Target, a phosphopantetheine-binding protein from Bacillales: MNINVMDVLLEIIKKYYKQSSDIEINKNTKIKTLKFDSISFIRIIVEIEERLNIQFDDDFLLIEKYEILGDLEKYVLQKLNDSRT

Starting binder, a nanobody (VHH): QVQLQESGGGLVQPGGSLRLSCAASGSISNKRLMGWYRQAPGKQREPVAISLKGAPPLYAEPVKGRFTISRDNAQNKVYLQMNSLKPEDTAVYYCWLYDREEGRNSWGQGTQVTVSS

In silico complex, binder last:
């Protein structure tokens, strides 16, 4: 398993991020500063699920479940580990 | 695999209403994500309304308060009620379903909505 989850998340997020390219986006970035609305966030989740072959729980489709990008990474890592057991 | 077929599109004057219907070939009661996208000429396909299992629907900002999505699990249909239509709502509207079990998005063929005076 050679997938870097944060790298995948960053690639997907940058497709939908429409602000200046000067902002550094990393695991400590607060999701609010990316200014996604709830419907745009669903598009991001679906692409994550397709790329990583995982399924988010229903409650975790909501953007307010995550404070920083690292929270999303942690959840995705948990779902990847769950698919192995 | 679930097949989707839209109906209810047409030509309508600004301020008018249309109701789009999407018939699914199989059960939708267990489908987590279903909804409507639209594509205007020369633009990318964009989400309009998404029905969530177990949560209130989500709407794109330009349609909030004017459009309402609903499901009929007994008939395996999803509806989009479009009120107070504007010329900028002119687009092909696509029914959409995401089925992670099969690892893909399912799309209908689209139905044209034209809002013109």
């Amino acid at each position: 398993m050679n997938i870097n989850v944060m790298d995948v998340l960053l690639e997907i997020i940058k497709k939908y991020y429409k602000q200046s390219s000067d902002i550094e986006i990393n695991k400590n970035t607060k999701i609010k500063t990316l200014k996604f609305d709830s419907i745009s966030f669903i598009r991001i989740i679906v692409e994550i699920e397709e790329r990583l072959n995982i399924q988010f729980d229903d409650d975790f489709l909501l953007i307010e479940k995550y404070e920083i990008l690292g929270d999303l990474e942690k959840y995705v890592l948990q779902k990847l580990n769950d698919s192995r057991t | 695999q679930v097949q989707l077929q839209e109906s209810g599109g047409g030509l309508v004057q600004p301020g008018g209403s249309l109701r789009l219907s999407c018939a699914a070939s199989g059960s939708i009661s267990n489908k987590r994500l279903m909804g409507w996208y639209r594509q205007a000429p020369g633009k990318q396909r964009e989400p309009v309304a998404i029905s969530l299992k177990g949560a209130p629907p989500l709407y794109a900002e330009p349609v909030k308060g004017r459009f309402t999505i609903s499901r009929d699990n007994a008939q395996n249909k999803v509806y989009l009620q479009m009120n107070s239509l504007k010329p900028e709502d002119t687009a092909v509207y696509y029914c959409w379903l995401y089925d992670r079990e099969e690892g893909r998005n399912s799309w209908g063929q689209g139905t044209q909505v034209t809002v013109s005076s």

The site on the target combined a hydrophobic helical surface (Ile39, Ile42 and Val46, bordered by Ser38 and Arg43), the acidic Glu49 and Glu50, and loop residues including Asn53, Ile54, Gln55, Phe56, Asp58 and Leu61. Numbering is sequential along each chain and follows no antibody scheme.

All structures and effects here were computed: a prediction, not an assay, decided each comparison. Every mutant was made from the working design, meaning the best nanobody up to that point, and was compared with it.

Gly103 to Arg against the starting design was a tie in predicted binding. The CDR3 glycine had no consistent contact, while arginine lay against target Glu50. The hydrogen bond to that glutamate passed from binder Asn105 to Tyr98, and binder Leu58 lost contact with target Ile39. Gains and losses may have cancelled, and the mutation was not kept.

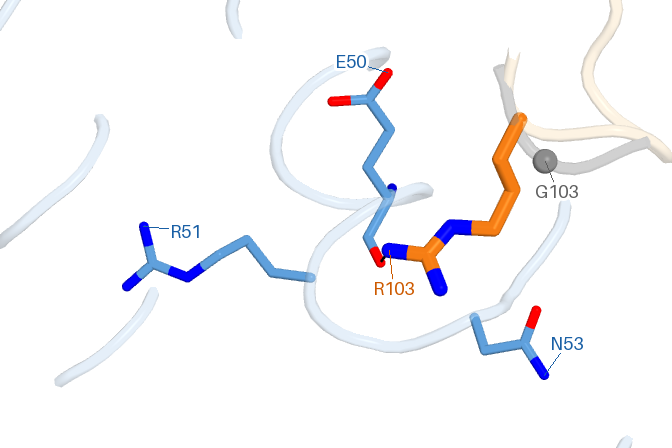
Gly103 to Arg, with the old residue in gray, the new one in orange, and target Glu50, Arg51 and Asn53 in blue. The close-ups each come from a single predicted structure, whose polar contacts are dashed; the discussion ignores those that don't recur across predictions.

With Lys53 changed to Glu, the nanobody was a weaker predicted binder. This CDR2 lysine had only grazed target Asp58, yet the mutant could not be placed reliably on the target. Repulsion between the new carboxylate and Asp58 was a possible cause. Lys53 stayed.

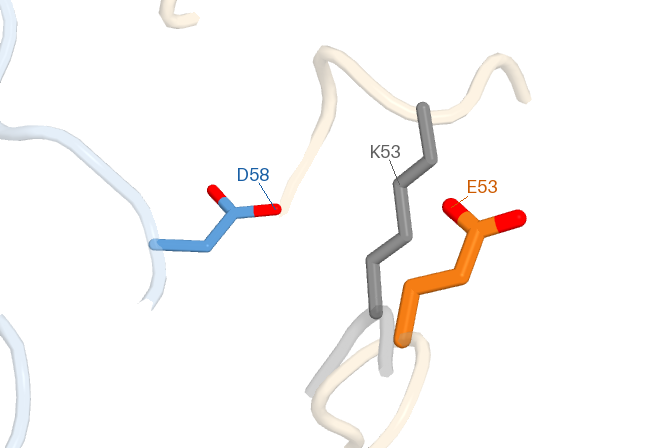
Lys53 to Glu, shown with target Asp58.

Arg32 to Pro weakened predicted affinity. From CDR1, the arginine had formed a salt bridge with target Glu49, hydrogen-bonded to the backbone of Phe56 and rested against Asp58 and Leu61. The mutant gave no dependable complex. Proline can supply neither polar interaction and may also have distorted the loop, so charge alone could not be blamed.

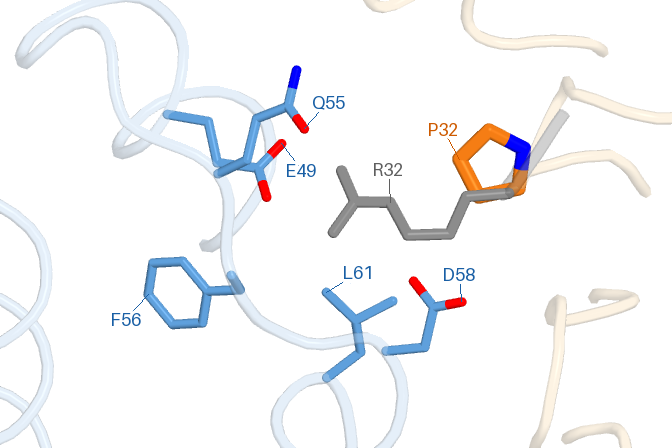
Arg32 to Pro, shown with target Glu49, Phe56, Asp58 and Leu61.

The Ile50 to Pro mutant was modelled as binding less strongly than the working design. The CDR2 isoleucine had covered target Ile39 and Ile42, a good hydrophobic match, and with proline the binding orientation became uncertain. Lost packing, a strained backbone or both could have been responsible.

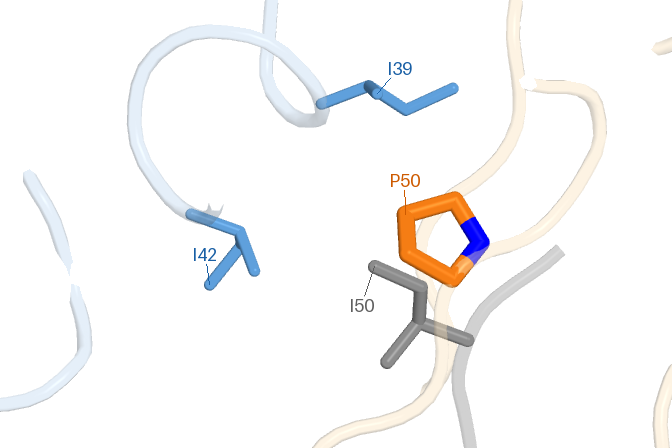
Ile50 to Pro, shown with target Ile39 and Ile42.

Leu58 to His with Tyr59 to Trp was expected to come out behind the working design if tested. In CDR2, Leu58 had sat against target Ser38, Ile39 and Ile42, while binder Tyr59 only brushed Ile39. No trustworthy arrangement emerged for the mutant. A polar histidine might have suited that patch poorly, but its effect could not be separated from that of the tryptophan.

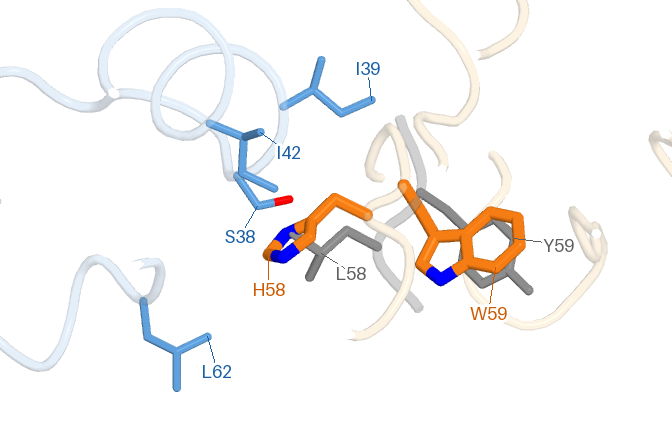
Leu58 to His and Tyr59 to Trp, shown with target Ser38, Ile39, Ile42 and Leu62.

For Ile50 to Leu with Tyr59 to Arg, the predicted advantage lay with the working design. Both positions had faced target Ile39, with binder Ile50 also reaching target Ile42, and the mutant's contacts could not be established. Either the altered branching or a charge beside the hydrophobic patch could have hurt. The starting sequence remained the working design.

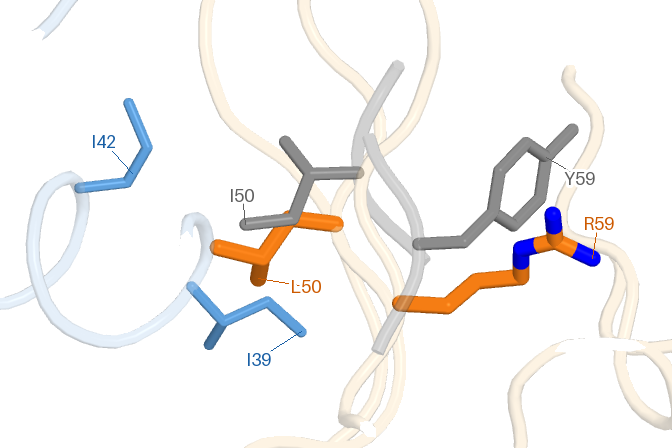
Ile50 to Leu and Tyr59 to Arg, shown with target Ile39 and Ile42.

Asn105 to Gln made a stronger predicted binder. The CDR3 asparagine had hydrogen-bonded to target Glu50, whereas glutamine lay against both Glu50 and Val46. New hydrogen bonds joined the backbone of binder Arg45 to target Arg43, and binder Tyr98 to target Glu49. The extra methylene plausibly reached the valine while keeping a polar tip near the acid. This mutant became the working design.

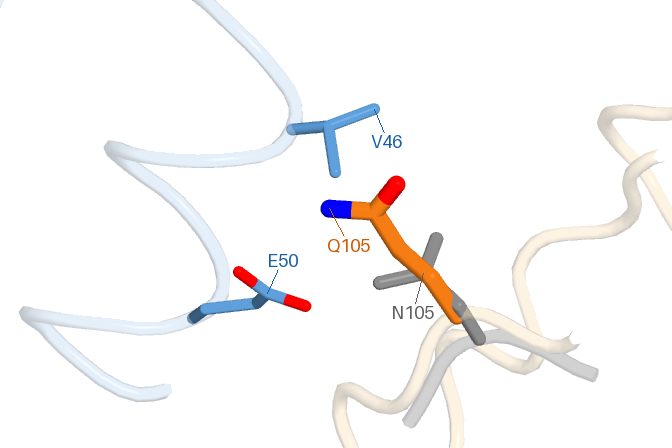
Asn105 to Gln, shown with target Val46 and Glu50.

Leu33 to Phe with Gly103 to Arg improved predicted affinity. In CDR1, leucine had only skimmed target Ile42, Val46 and Leu61, while the larger phenylalanine settled against Ile42 and Leu61. In CDR3, glycine's faint contact with target Glu50 gave way to an arginine lying along Glu49, Glu50 and Asn53.

Fuller hydrophobic packing and a positive charge beside the acids both made chemical sense. The earlier tie for Arg103 alone hinted at a role for Phe33, but it predated Gln105, so the credit could not be divided. Both mutations were carried forward.

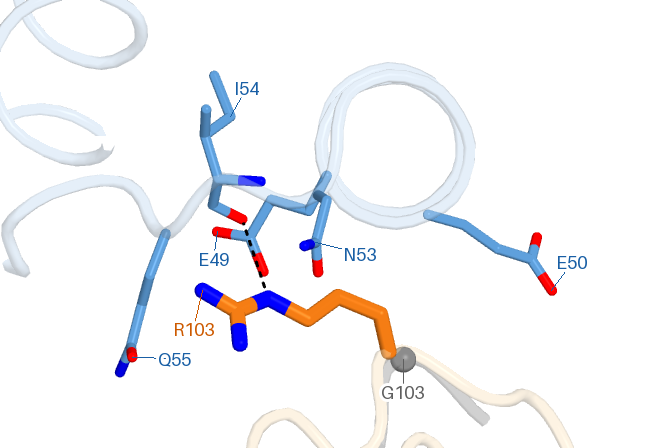
Gly103 to Arg, shown with target Glu49, Glu50, Asn53, Ile54 and Gln55.

The mutant combining Arg32 to Tyr and Tyr98 to Leu was computed to bind far less strongly than the working design. By then binder Arg32 formed its salt bridge with target Asp58, while Tyr98 in CDR3 lay over target Val46 and Glu49 and hydrogen-bonded to the latter. The mutant had no reliable placement. Losing the charge, the aromatic ring or its hydroxyl could each have contributed.

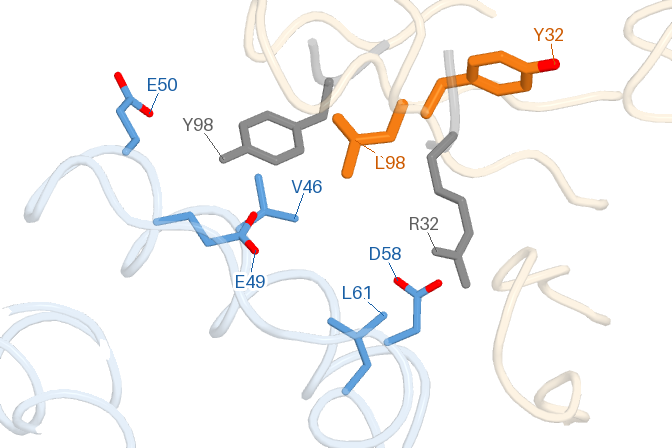
Arg32 to Tyr and Tyr98 to Leu, shown with target Val46, Glu49, Glu50, Asp58 and Leu61.

Arg100 to Leu was expected to fall far behind the working design. This CDR3 arginine had made salt bridges with target Glu49 and Asp58, a hydrogen bond to the Phe56 backbone and a contact with Gln55. Leucine kept only the Gln55 contact. Binder Arg32 took over the links to Glu49 and Phe56, and binder Phe33 reached target Val46, but these did not make up the loss. The acidic spot appeared to need a positive hydrogen-bond donor, and Arg100 stayed.

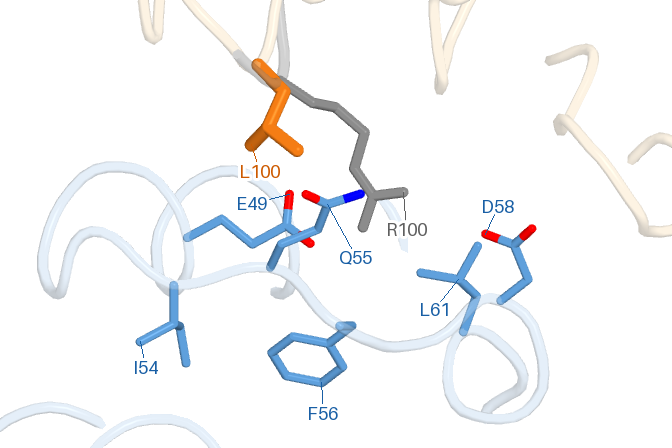
Arg100 to Leu, shown with target Glu49, Gln55, Phe56 and Asp58.

Set against the working design, Lys31 to Asp had the advantage in predicted binding. The CDR1 lysine had made no lasting contact, while aspartate hydrogen-bonded to target Gln55, whose amide is a natural partner for a carboxylate. Binder Phe33 also gained contact with target Val46, though binder Arg32 lost its salt bridge to target Asp58. The gains apparently outweighed that loss, and Asp31 joined the working design.

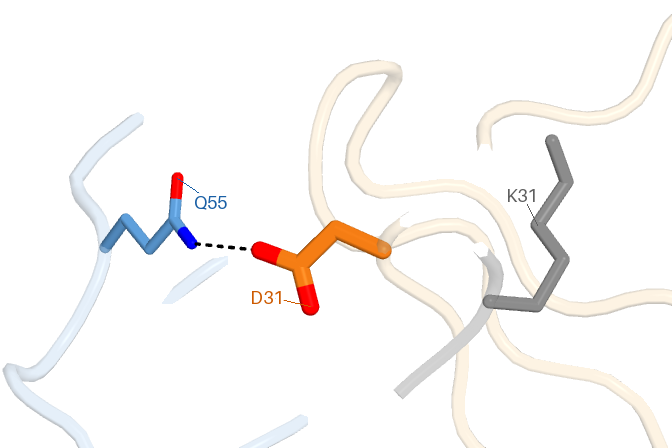
Lys31 to Asp, shown with target Gln55 and with the old binder laid onto the new pose.

Leu58 to Tyr with Tyr98 to Phe gave a much weaker predicted binder. Tyr58 met target Ser38, Ile39 and Ile42 as leucine had. Binder Phe98 stayed on target Val46 and Glu49 and added Glu50, but lacked the hydroxyl that had bonded to Glu49. Binder Arg45 also lost its backbone bond to target Arg43, and binder Arg103 left target Ile54. The missing hydroxyl or a shift caused by bulk at binder position 58 could have explained the drop, and neither mutation was kept.

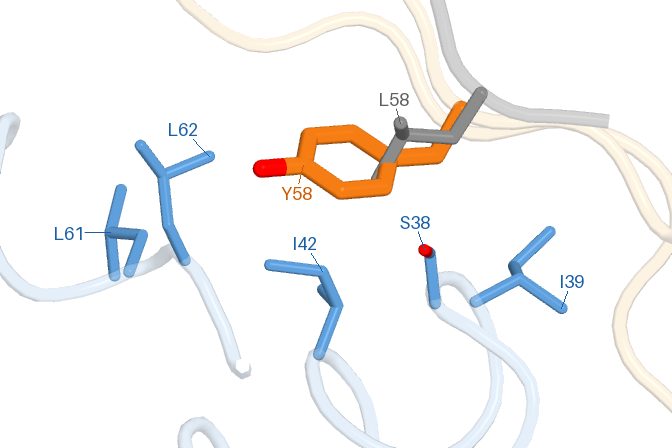
Leu58 to Tyr, shown with target Ser38, Ile39, Ile42, Leu61 and Leu62.

Phe33 to Arg with Arg103 to Trp sharply weakened predicted affinity. Arg33 kept target Leu61 but traded Ile42 and Val46 for salt bridges to Glu49 and Asp58 and a bond to the Phe56 backbone. Binder Trp103 stayed on target Glu49 and Asn53, added Glu50, and hydrogen-bonded to the Ile54 backbone in place of Asn53.

Elsewhere, the backbones of binder Lys53 and Arg100 gained bonds to target Asp58 and Gln55 respectively, while binder Asp31 lost its bond to Gln55 and binder Leu58 left target Ser38. So many new polar contacts made the large drop hard to explain, although lost hydrophobic cover on the helix was a candidate.

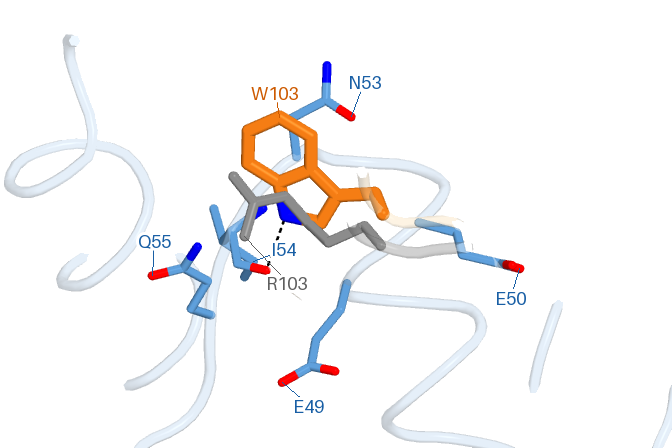
Arg103 to Trp, shown with target Glu49, Glu50, Asn53, Ile54 and Gln55.

The Ala55 to Ile mutant was modelled as binding about as strongly as the working design. The CDR2 alanine had no regular partner, while isoleucine reached target Leu61 and Leu62, and binder Tyr37 came against target Arg43. The contacts did not explain why this added packing brought no clear benefit. Ala55 was retained.

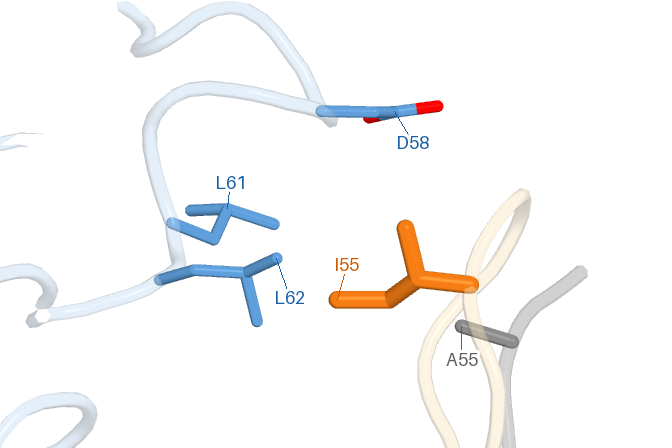
Ala55 to Ile, shown with target Asp58, Leu61 and Leu62.

Leu58 to Phe with Gln105 to Lys was expected to trail the working design by a wide margin. Phe58 kept leucine's contacts with target Ser38, Ile39 and Ile42. Binder Gln105 had touched target Val46 and by then also hydrogen-bonded to Glu50, whereas lysine formed a salt bridge with Glu50 and left Val46. Binder Trp96 also came off Val46, and the backbone bond from binder Arg45 to target Arg43 disappeared. Uncovering the valine may have cost more than the salt bridge returned, though the aromatic ring could also have been responsible.

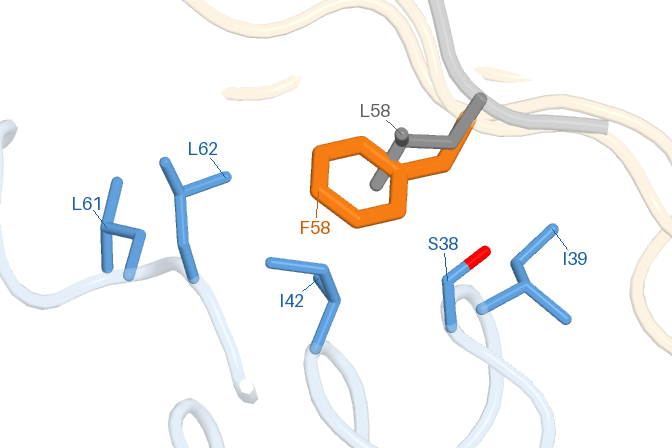
Leu58 to Phe, shown with target Ser38, Ile39, Ile42, Leu61 and Leu62.

Arg32 to Asp with Met34 to Val tied with the working design in predicted binding. Neither CDR1 position engaged the target consistently, before or after. Binder Asp31 lost its bond to target Gln55 and binder Arg100 its salt bridge to target Asp58, without evident cost. The tolerated charge reversal suggested that Arg32 had become dispensable in this background. The mutations were not adopted.

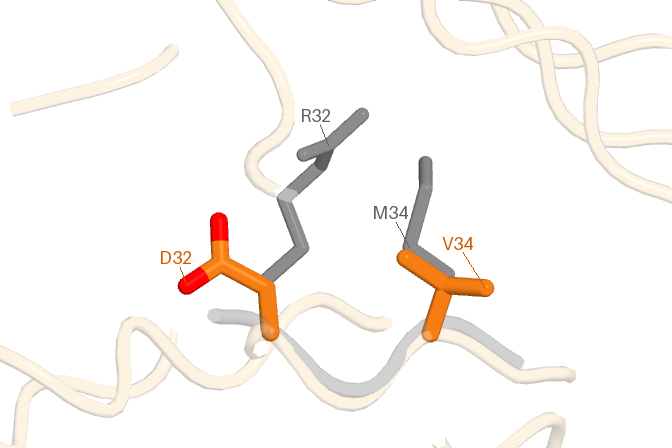
Arg32 to Asp and Met34 to Val, with no target residue close enough to be drawn.

The best design overall: QVQLQESGGGLVQPGGSLRLSCAASGSISNDRFMGWYRQAPGKQREPVAISLKGAPPLYAEPVKGRFTISRDNAQNKVYLQMNSLKPEDTAVYYCWLYDREERRQSWGQGTQVTVSS

It carried Lys31 to Asp, Leu33 to Phe, Gly103 to Arg and Asn105 to Gln. Its predicted binding was far better than that of the starting design, and its interface was modelled with moderate confidence.

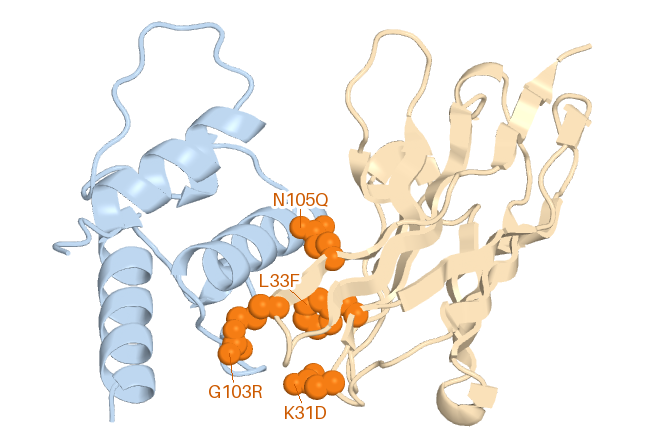
The whole final complex, with the target in pale blue, the binder in pale orange and the side chains that differ from the start as orange spheres.

The predictions favored a binder that covered the target's hydrophobic helical surface and met its acidic edge with hydrogen-bond donors. Around target Ile39 and Ile42, that meant the aliphatic binder residues Pro47, Ile50, Leu52 and Leu58, with the backbone of framework Arg45 bonded to target Arg43. An aromatic side chain at binder position 33 spanned target Ile42, Val46 and Leu61, and binder Trp96, Tyr98 and Gln105 completed the cover of Val46.

At the acidic edge, the clearest preference was for arginine at binder position 100, reaching target Glu49, Asp58 and the Phe56 backbone. Binder Tyr98, Arg103 and Gln105 supplied hydrogen bonds to target Glu49, Asn53 and Glu50 respectively. Aspartate was favored over lysine at binder position 31, although its bond to target Gln55 did not appear essential.

Among single mutations in the binder, the predictions argued against proline at 32 or 50, glutamate at 53 and leucine at 100. Replacing binder Leu58 with a ring, or giving up Tyr98, Phe33, Arg103 or Gln105, also fared poorly, but only paired mutations supported those warnings. Overall, the predictions favored keeping the hydrophobic packing intact over exchanging it for more salt bridges.